The starting design is a 63-residue minibinder against an abortive phage infection protein from Clostridia, or possibly one domain of it. Nothing here is measured: all structures and outcomes are computed.

Target: MDNYEKIIDKNNGIIYAHKLEDYRMNRHNLNSLVEKKLLKRIAHGIYAKPDKNINEFWLMGEKYKNGIYSHNTASYFYGMTDRTPLQLDMTFPSNNRIKNDLLNVHYIKKEFHDVGLTELKLDDGFVIRIYNVERTICDIIRDRNKIDLQIFNTAINEYMKRKDKNLILLSEYATKFKIEKILAQYMEVLG

Starting design: MSERIRSVVQLFALLYINKGQNGAPYLRREILRYLRERLSPEDRAEAIELMKSYGFDDSFFEE

Backbone model:
Amino acid sequence: MDNYEKIIDKNNGIIYAHKLEDYRMNRHNLNSLVEKKLLKRIAHGIYAKPDKNINEFWLMGEKYKNGIYSHNTASYFYGMTDRTPLQLDMTFPSNNRIKNDLLNVHYIKKEFHDVGLTELKLDDGFVIRIYNVERTICDIIRDRNKIDLQIFNTAINEYMKRKDKNLILLSEYATKFKIEKILAQYMEVLG
Amino acid sequence: MSERIRSVVQLFALLYINKGQNGAPYLRREILRYLRERLSPEDRAEAIELMKSYGFDDSFFEE
């Protein structure tokens, strides 16, 4: 009986090579499934059913485990911009060196890298690592000189319209990142 | 006073409180400029009462 099909389906059509024992599989079983075209390799150590629609945001996060979606890409996921990102904004610890033409890479000191880290479940069931909304605003303000003014203004205005905004958390992050003065100088954009 | 103005006033108050009195003279200056230059007299009065609910006293708003 080919119970591997049930195991694959229970895992959203995705098999990780480092979890083979959890599936009661060995590498010979995995290789056989690939040779029979019942699985395909989509990244190092990651296999999927051939007809599985793969979420590119999820896959990029699996390729770069230290990366967290940030800036304009996080704004897109939170509905604070209507522009689909052409490059994916990801933030890494400053001791990383990342080169990928599909990424707009940002670096931050390790001590700040996980501040505001959360997960977002996408409509297709995949989960991504992303900064929460308040951290996203802080990154946009901190890096404002690198961001189109209209995109910057839209993100701030849409944030201030959110019913779930957390001004206490925003102010705490602003103090941690020492951007109180910059935030105050842009308060007129909110009016 | 609009919800947007209320949120801005709340954020200013929270930024000032989190920074602490000795660290925030530029924040006081920016808050007073906002209240004076961006708000109608009616909205300014309401904003001041909102900030007083956060513990600000009359001396903050003078001069």

The binder leans mainly on its first helix. Its V8, L11, F12, L14 and L15 cover a largely nonpolar, mostly helical target surface that includes L167, I168, L170, L183, A184 and M187. Around them, binder R4 hydrogen-bonds to target N157 and the L190 backbone, and binder N18 to target S171. Binder K19 and the loop residue R38 form salt bridges with target E180 and E188, respectively. The second helix rests Y26, L27 and E30 against target K181, E180 and A184.

## Variant 1: L15V and N18F

Note: L15V with N18F is expected to weaken the complex greatly. Valine shortens a side chain that lay against target S171, E180 and L183, and phenylalanine cannot make asparagine's hydrogen bond to S171. Either could matter, but the variant has no reliable pose to inspect.

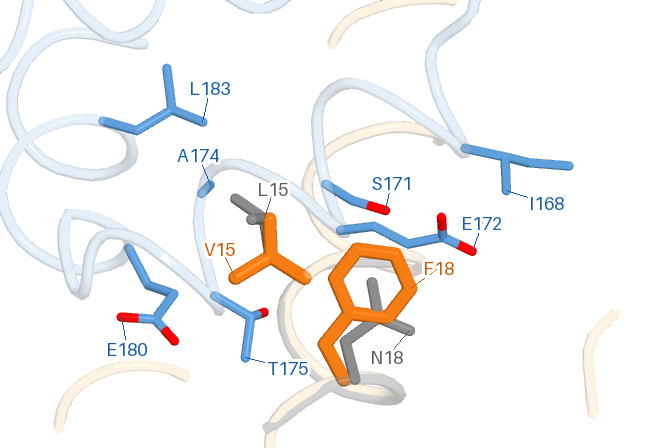
L15V and N18F laid onto the earlier pose near target S171, E180 and L183, with old side chains gray, new ones orange and target residues blue. Dashes in these pictures mark polar contacts in a single prediction; the text follows the consensus of the predictions, so the two can differ.

## Variant 2: N18H and L27Y

So, N18H with L27Y versus the starting design: the variant is predicted to bind more weakly. Rings replace the side chains that met target S171 and E180. The binder's placement becomes uncertain, and the two effects cannot be separated.

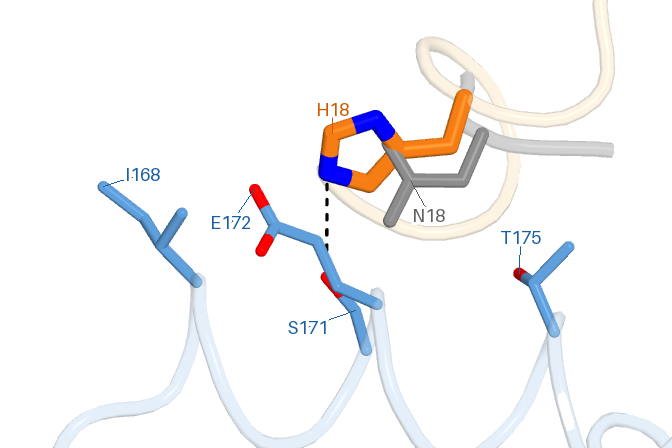
N18H near target I168, S171, E172 and T175.

## Variant 3: N18R and R38K

The N18R and R38K variant is a keeper, predicted to bind better. R18 retains the hydrogen bond to target S171 and lays its longer chain against S171 and E172. Binder K38 gives up the salt bridge to target E188, and binder L27 leaves target E180. The gain at position 18 plausibly outweighs these losses, though neither mutation is tested alone. Both carry forward.

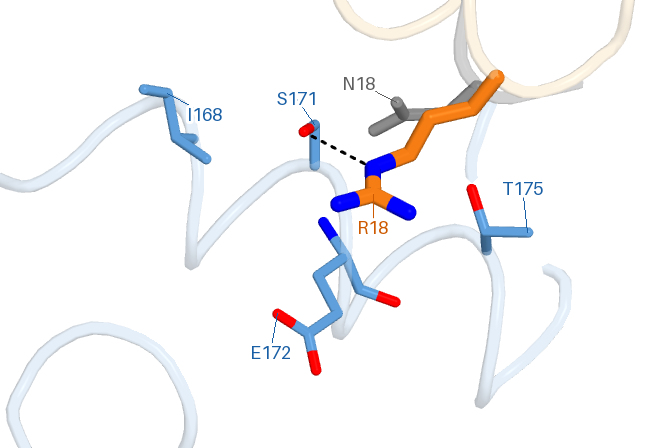
N18R near target S171, E172 and T175.

## Variant 4: F12I and R33L

The binder with F12I and R33L is a far weaker predicted hit than the best design so far. It trades away the ring on target A184 and the second-helix charge that now pairs with target E188. Either loss may contribute; no dependable pose emerges.

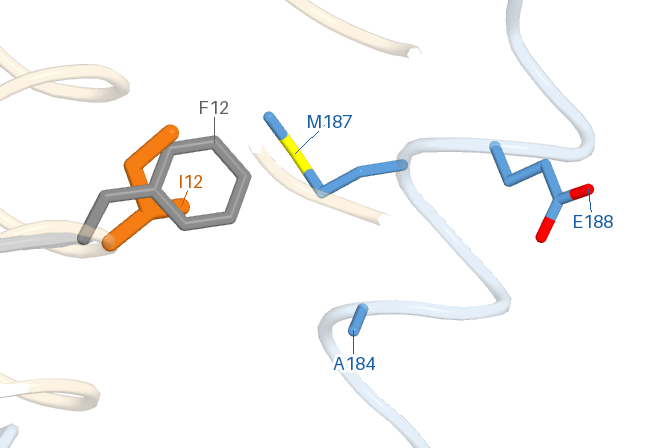
F12I near target A184, M187 and E188.

## Variant 5: R4K

The binder with R4K is predicted to underperform the best design so far by a wide margin. Lysine keeps hydrogen bonds to target N157 and the L190 backbone, but loses the bond to the M187 backbone and the packing against M160, L190 and G191. Arginine's broad, donor-rich tip probably suits this end of the target chain better.

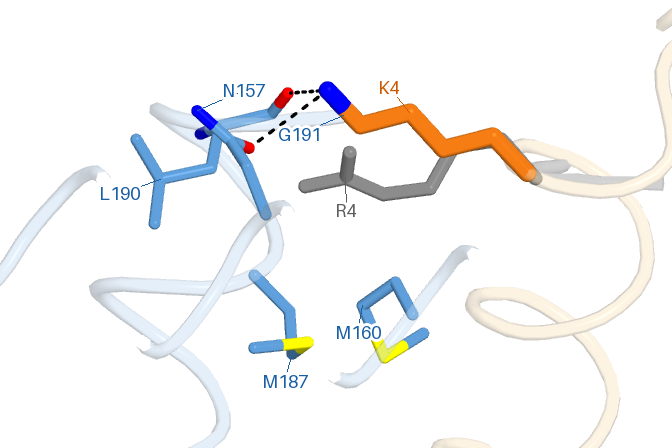
R4K near target N157, M160, M187, L190 and G191.

## Variant 6: L11F and D57P

Note: L11F with D57P is expected to weaken the complex sharply. Binder L11 sits centrally against target L170, S171 and L183, while D57 lies in a binder loop with no lasting target contact. The variant cannot be placed reliably, so contacts do not reveal which mutation is responsible.

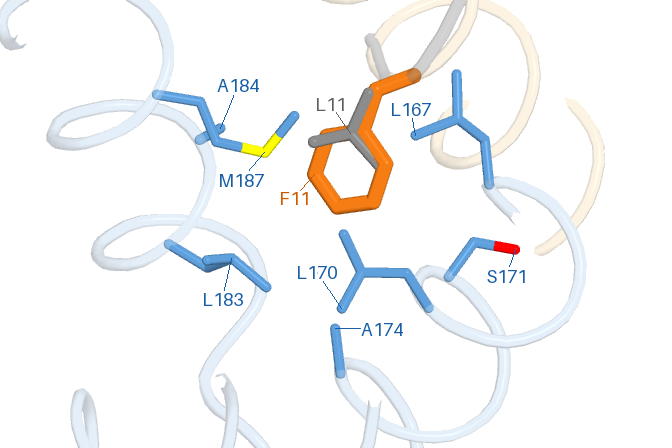
L11F near target L170, S171, L183 and M187.

## Variant 7: L14M and E30Y

So, L14M with E30Y versus the best design so far: predicted binding is about the same. Y30 removes a negative charge near target E188 and lies against K181, A184 and Q185, while M14 keeps target I168 but loses L167. Gains and losses may cancel. Neither mutation is kept.

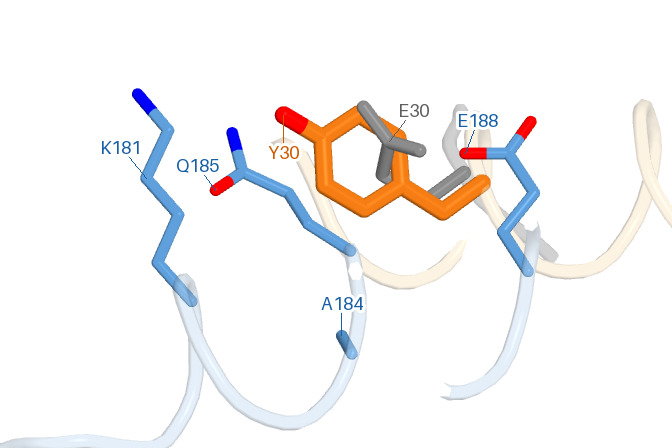
E30Y near target K181, A184, Q185 and E188.

## Variant 8: S7N and F12Y

The S7N and F12Y variant is one to keep, with better predicted binding. N7 exchanges serine's hydrogen bond to target K165 for one to the M160 backbone, and nestles against both residues. Y12 stays on target A184 and adds a hydrogen bond to E188. Binder R4 also gains a bond to the target's E188 backbone while losing N157. The credit cannot be divided, and both mutations carry forward.

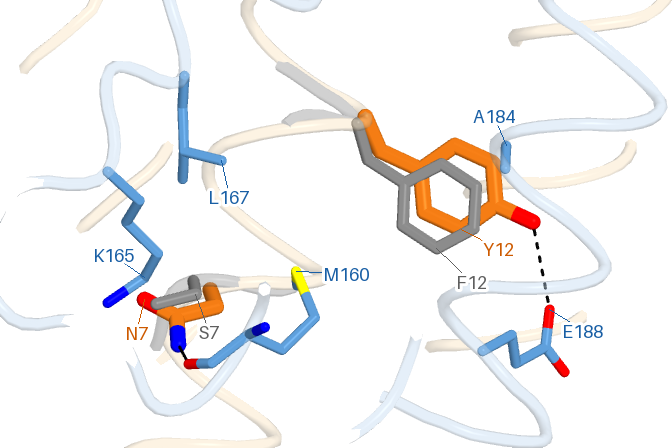
S7N and F12Y near target M160, K165, A184 and E188.

## Variant 9: L15R

With L15R, the binder is a much weaker predicted hit than the best design so far. R15 touches target E180 without forming a salt bridge and loses S171, while binder L11 loses target L183. A long, charged side chain seems to fit poorly beside the nonpolar core.

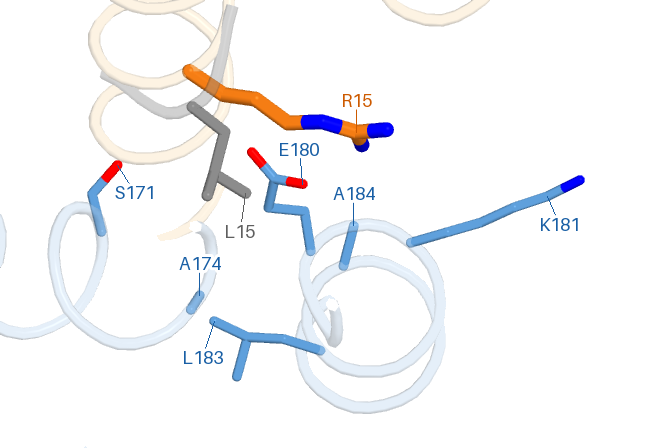
L15R near target S171, E180 and L183.

## Variant 10: N7S and R18A

The binder with N7S and R18A falls far short of the best design so far in predicted binding. S7 loses the bond to the target's M160 backbone, and A18 only grazes the target where arginine covered E172 and T175. The pose shifts and binder R4 loses its backbone hydrogen bonds, suggesting that one or both longer side chains steady the helix.

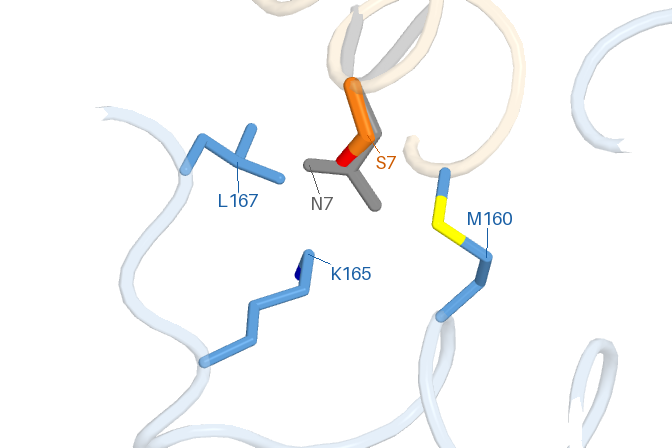
N7S near target M160, K165 and L167.

## Variant 11: V8Y

Note: V8Y is expected to weaken the complex considerably. Y8 gains hydrogen bonds to target E188 and the A184 backbone, but binder Y12 loses its own bond to E188. The larger ring may crowd its neighbour, at a cost the new contacts do not repay.

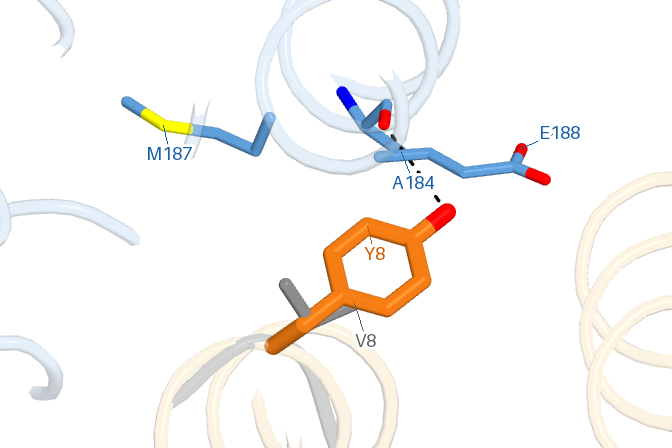
V8Y near target A184, M187 and E188.

## Variant 12: L15S and R33Y

So, L15S with R33Y versus the best design so far: the variant is computed to bind far more weakly, and its pose is unresolved. Serine offers little of leucine's bulk against target S171 and E180, and tyrosine cannot replace the salt bridge to target E188. Both are plausible costs.

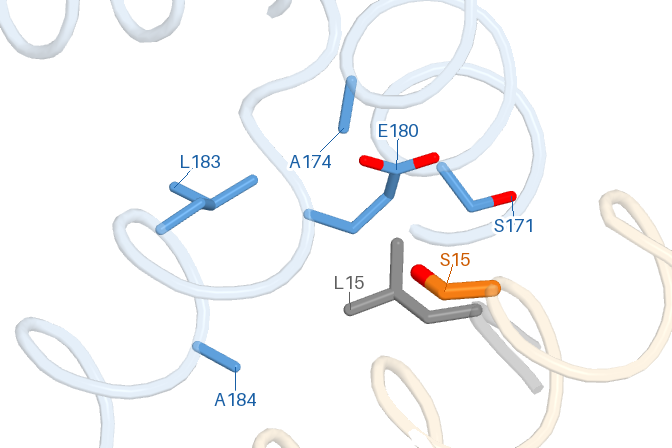
L15S near target S171, E180 and L183.

## Variant 13: R4K and Q10K

The R4K and Q10K variant is dropped, with worse predicted binding. K10 makes fuller contact with target L167. K4 still bonds to the target backbone at E188, but no longer at V189 or G191, echoing the losses from R4K alone.

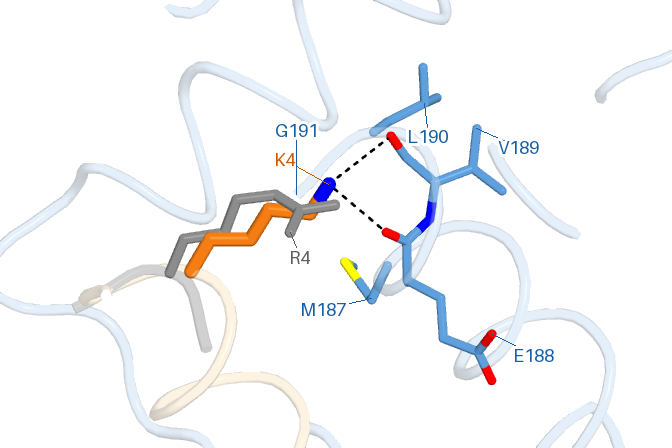
R4K near target E188, V189 and G191.

## Variant 14: V8A and Q10L

The binder with V8A and Q10L is modelled as a far weaker hit than the best design so far. L10 settles against target L167, but A8 scarcely reaches target M187 and E188, and binder R4 loses its bonds to the V189 and G191 backbone. Alanine may be too small here, though this pair does not isolate it.

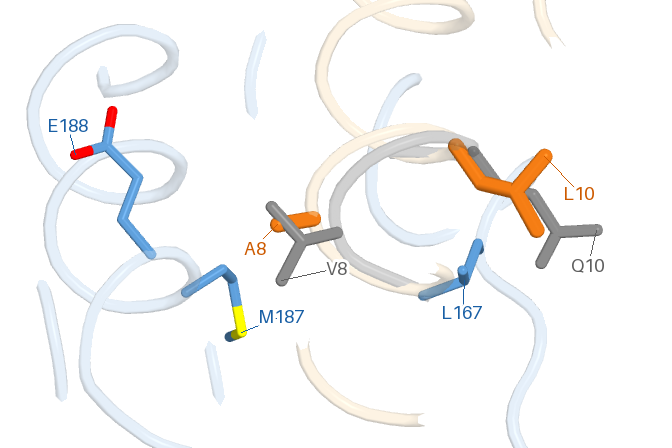
V8A and Q10L near target L167, M187 and E188.

## Variant 15: N7F and Y12M

The binder with N7F and Y12M is predicted to underperform the best design so far severely. No trustworthy pose results, but these nonpolar side chains are ill equipped to replace the hydrogen bonds to target E188 and the M160 backbone.

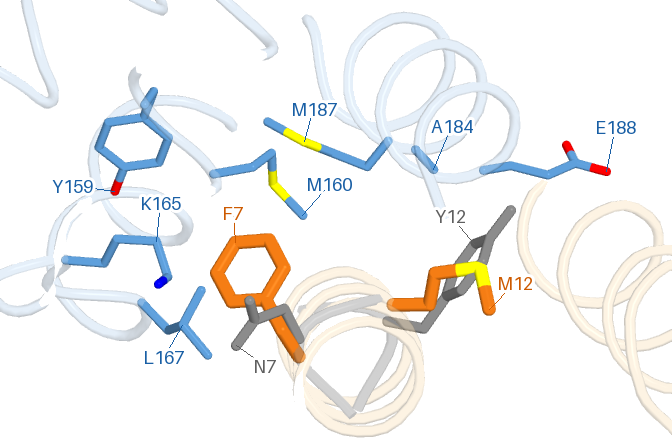
N7F and Y12M near target M160, K165, A184 and E188.

## Variant 16: L14K

Note: L14K is expected to weaken the complex greatly. Leucine lay against target L167 and I168, a greasy patch that probably accommodates a charge poorly. The model leaves the variant's placement uncertain.

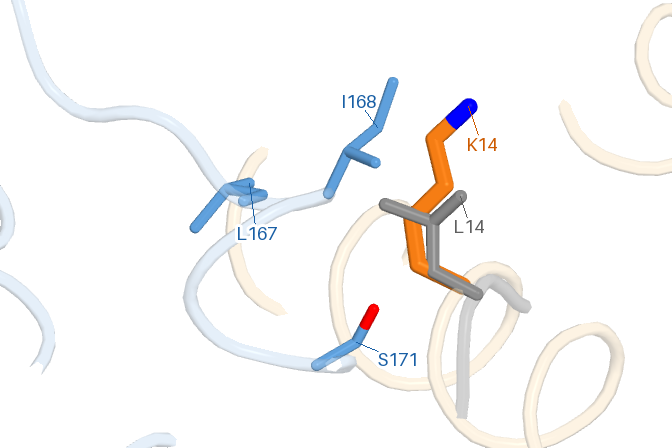
L14K near target L167, I168 and S171.

## Variant 17: E3Q and R18Y

So, E3Q with R18Y versus the best design so far: predicted binding is much weaker. Q3 loses a faint contact with target K165, and Y18 lies against target I168, S171 and E172, leaving T175. Each mutation removes a charge near an opposite one on the target, which may explain the decline.

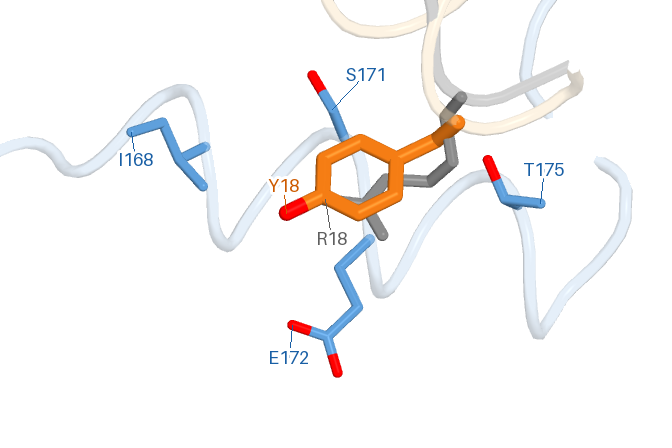
R18Y near target I168, S171, E172 and T175.

## Variant 18: L11F

The L11F variant is a keeper, expected to bind the target better. F11 retains target L170, L183 and M187 and adds S171, A174 and A184, apparently filling the central hollow more completely. Variant 6 included D57P and lacked N7 and Y12, so either the proline or the different surroundings could explain the contrast.

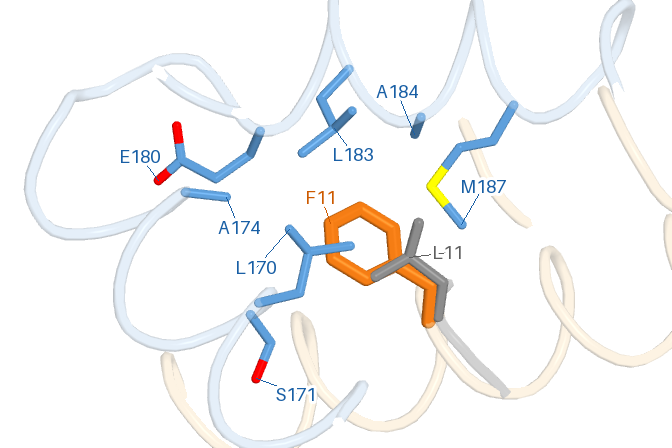
L11F near target L170, S171, A174, L183, A184 and M187.

## The final design

Variant 18 is the best overall, and is predicted to bind far better than the start. It carries S7N, L11F, F12Y, N18R and R38K, and its interface is modelled with confidence.

Final design: MSERIRNVVQFYALLYIRKGQNGAPYLRREILRYLREKLSPEDRAEAIELMKSYGFDDSFFEE

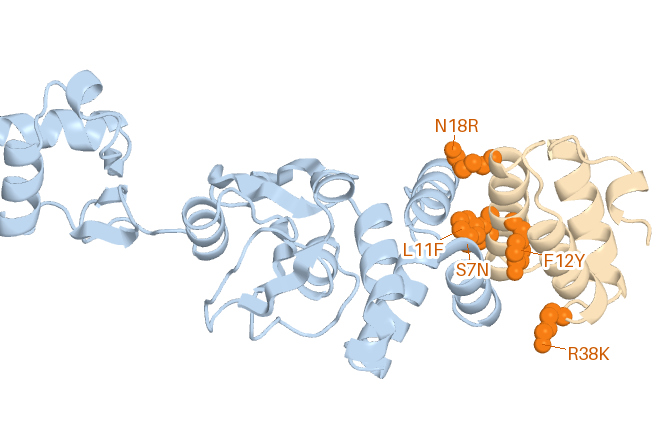
The final complex, with the target pale blue, the binder pale orange and side chains that differ from the start as orange spheres.

## What this target wants

The predictions favor a binder helix with a closely fitted nonpolar centre: phenylalanine at 11 against target L170, L183 and M187, leucine at 14 on L167 and I168, leucine at 15 against S171 and E180, and a compact valine at 8 beside M187.

Around that centre they favor polar side chains with reach. Binder R4 and N7 bond to the target backbone at E188 and M160, Y12 bonds to target E188, and R18 spans target S171, E172 and T175. Binder E3, K19, E30 and R33 form salt bridges with target K165, E180, K181 and E188, respectively. Support for N7, Y12 and R18 comes only from paired mutations, and no variant isolates a salt bridge.

The clearest things to avoid are positive charge at binder positions 14 and 15, a bulky ring at 8, and lysine in place of R4. Each alone greatly weakens predicted binding.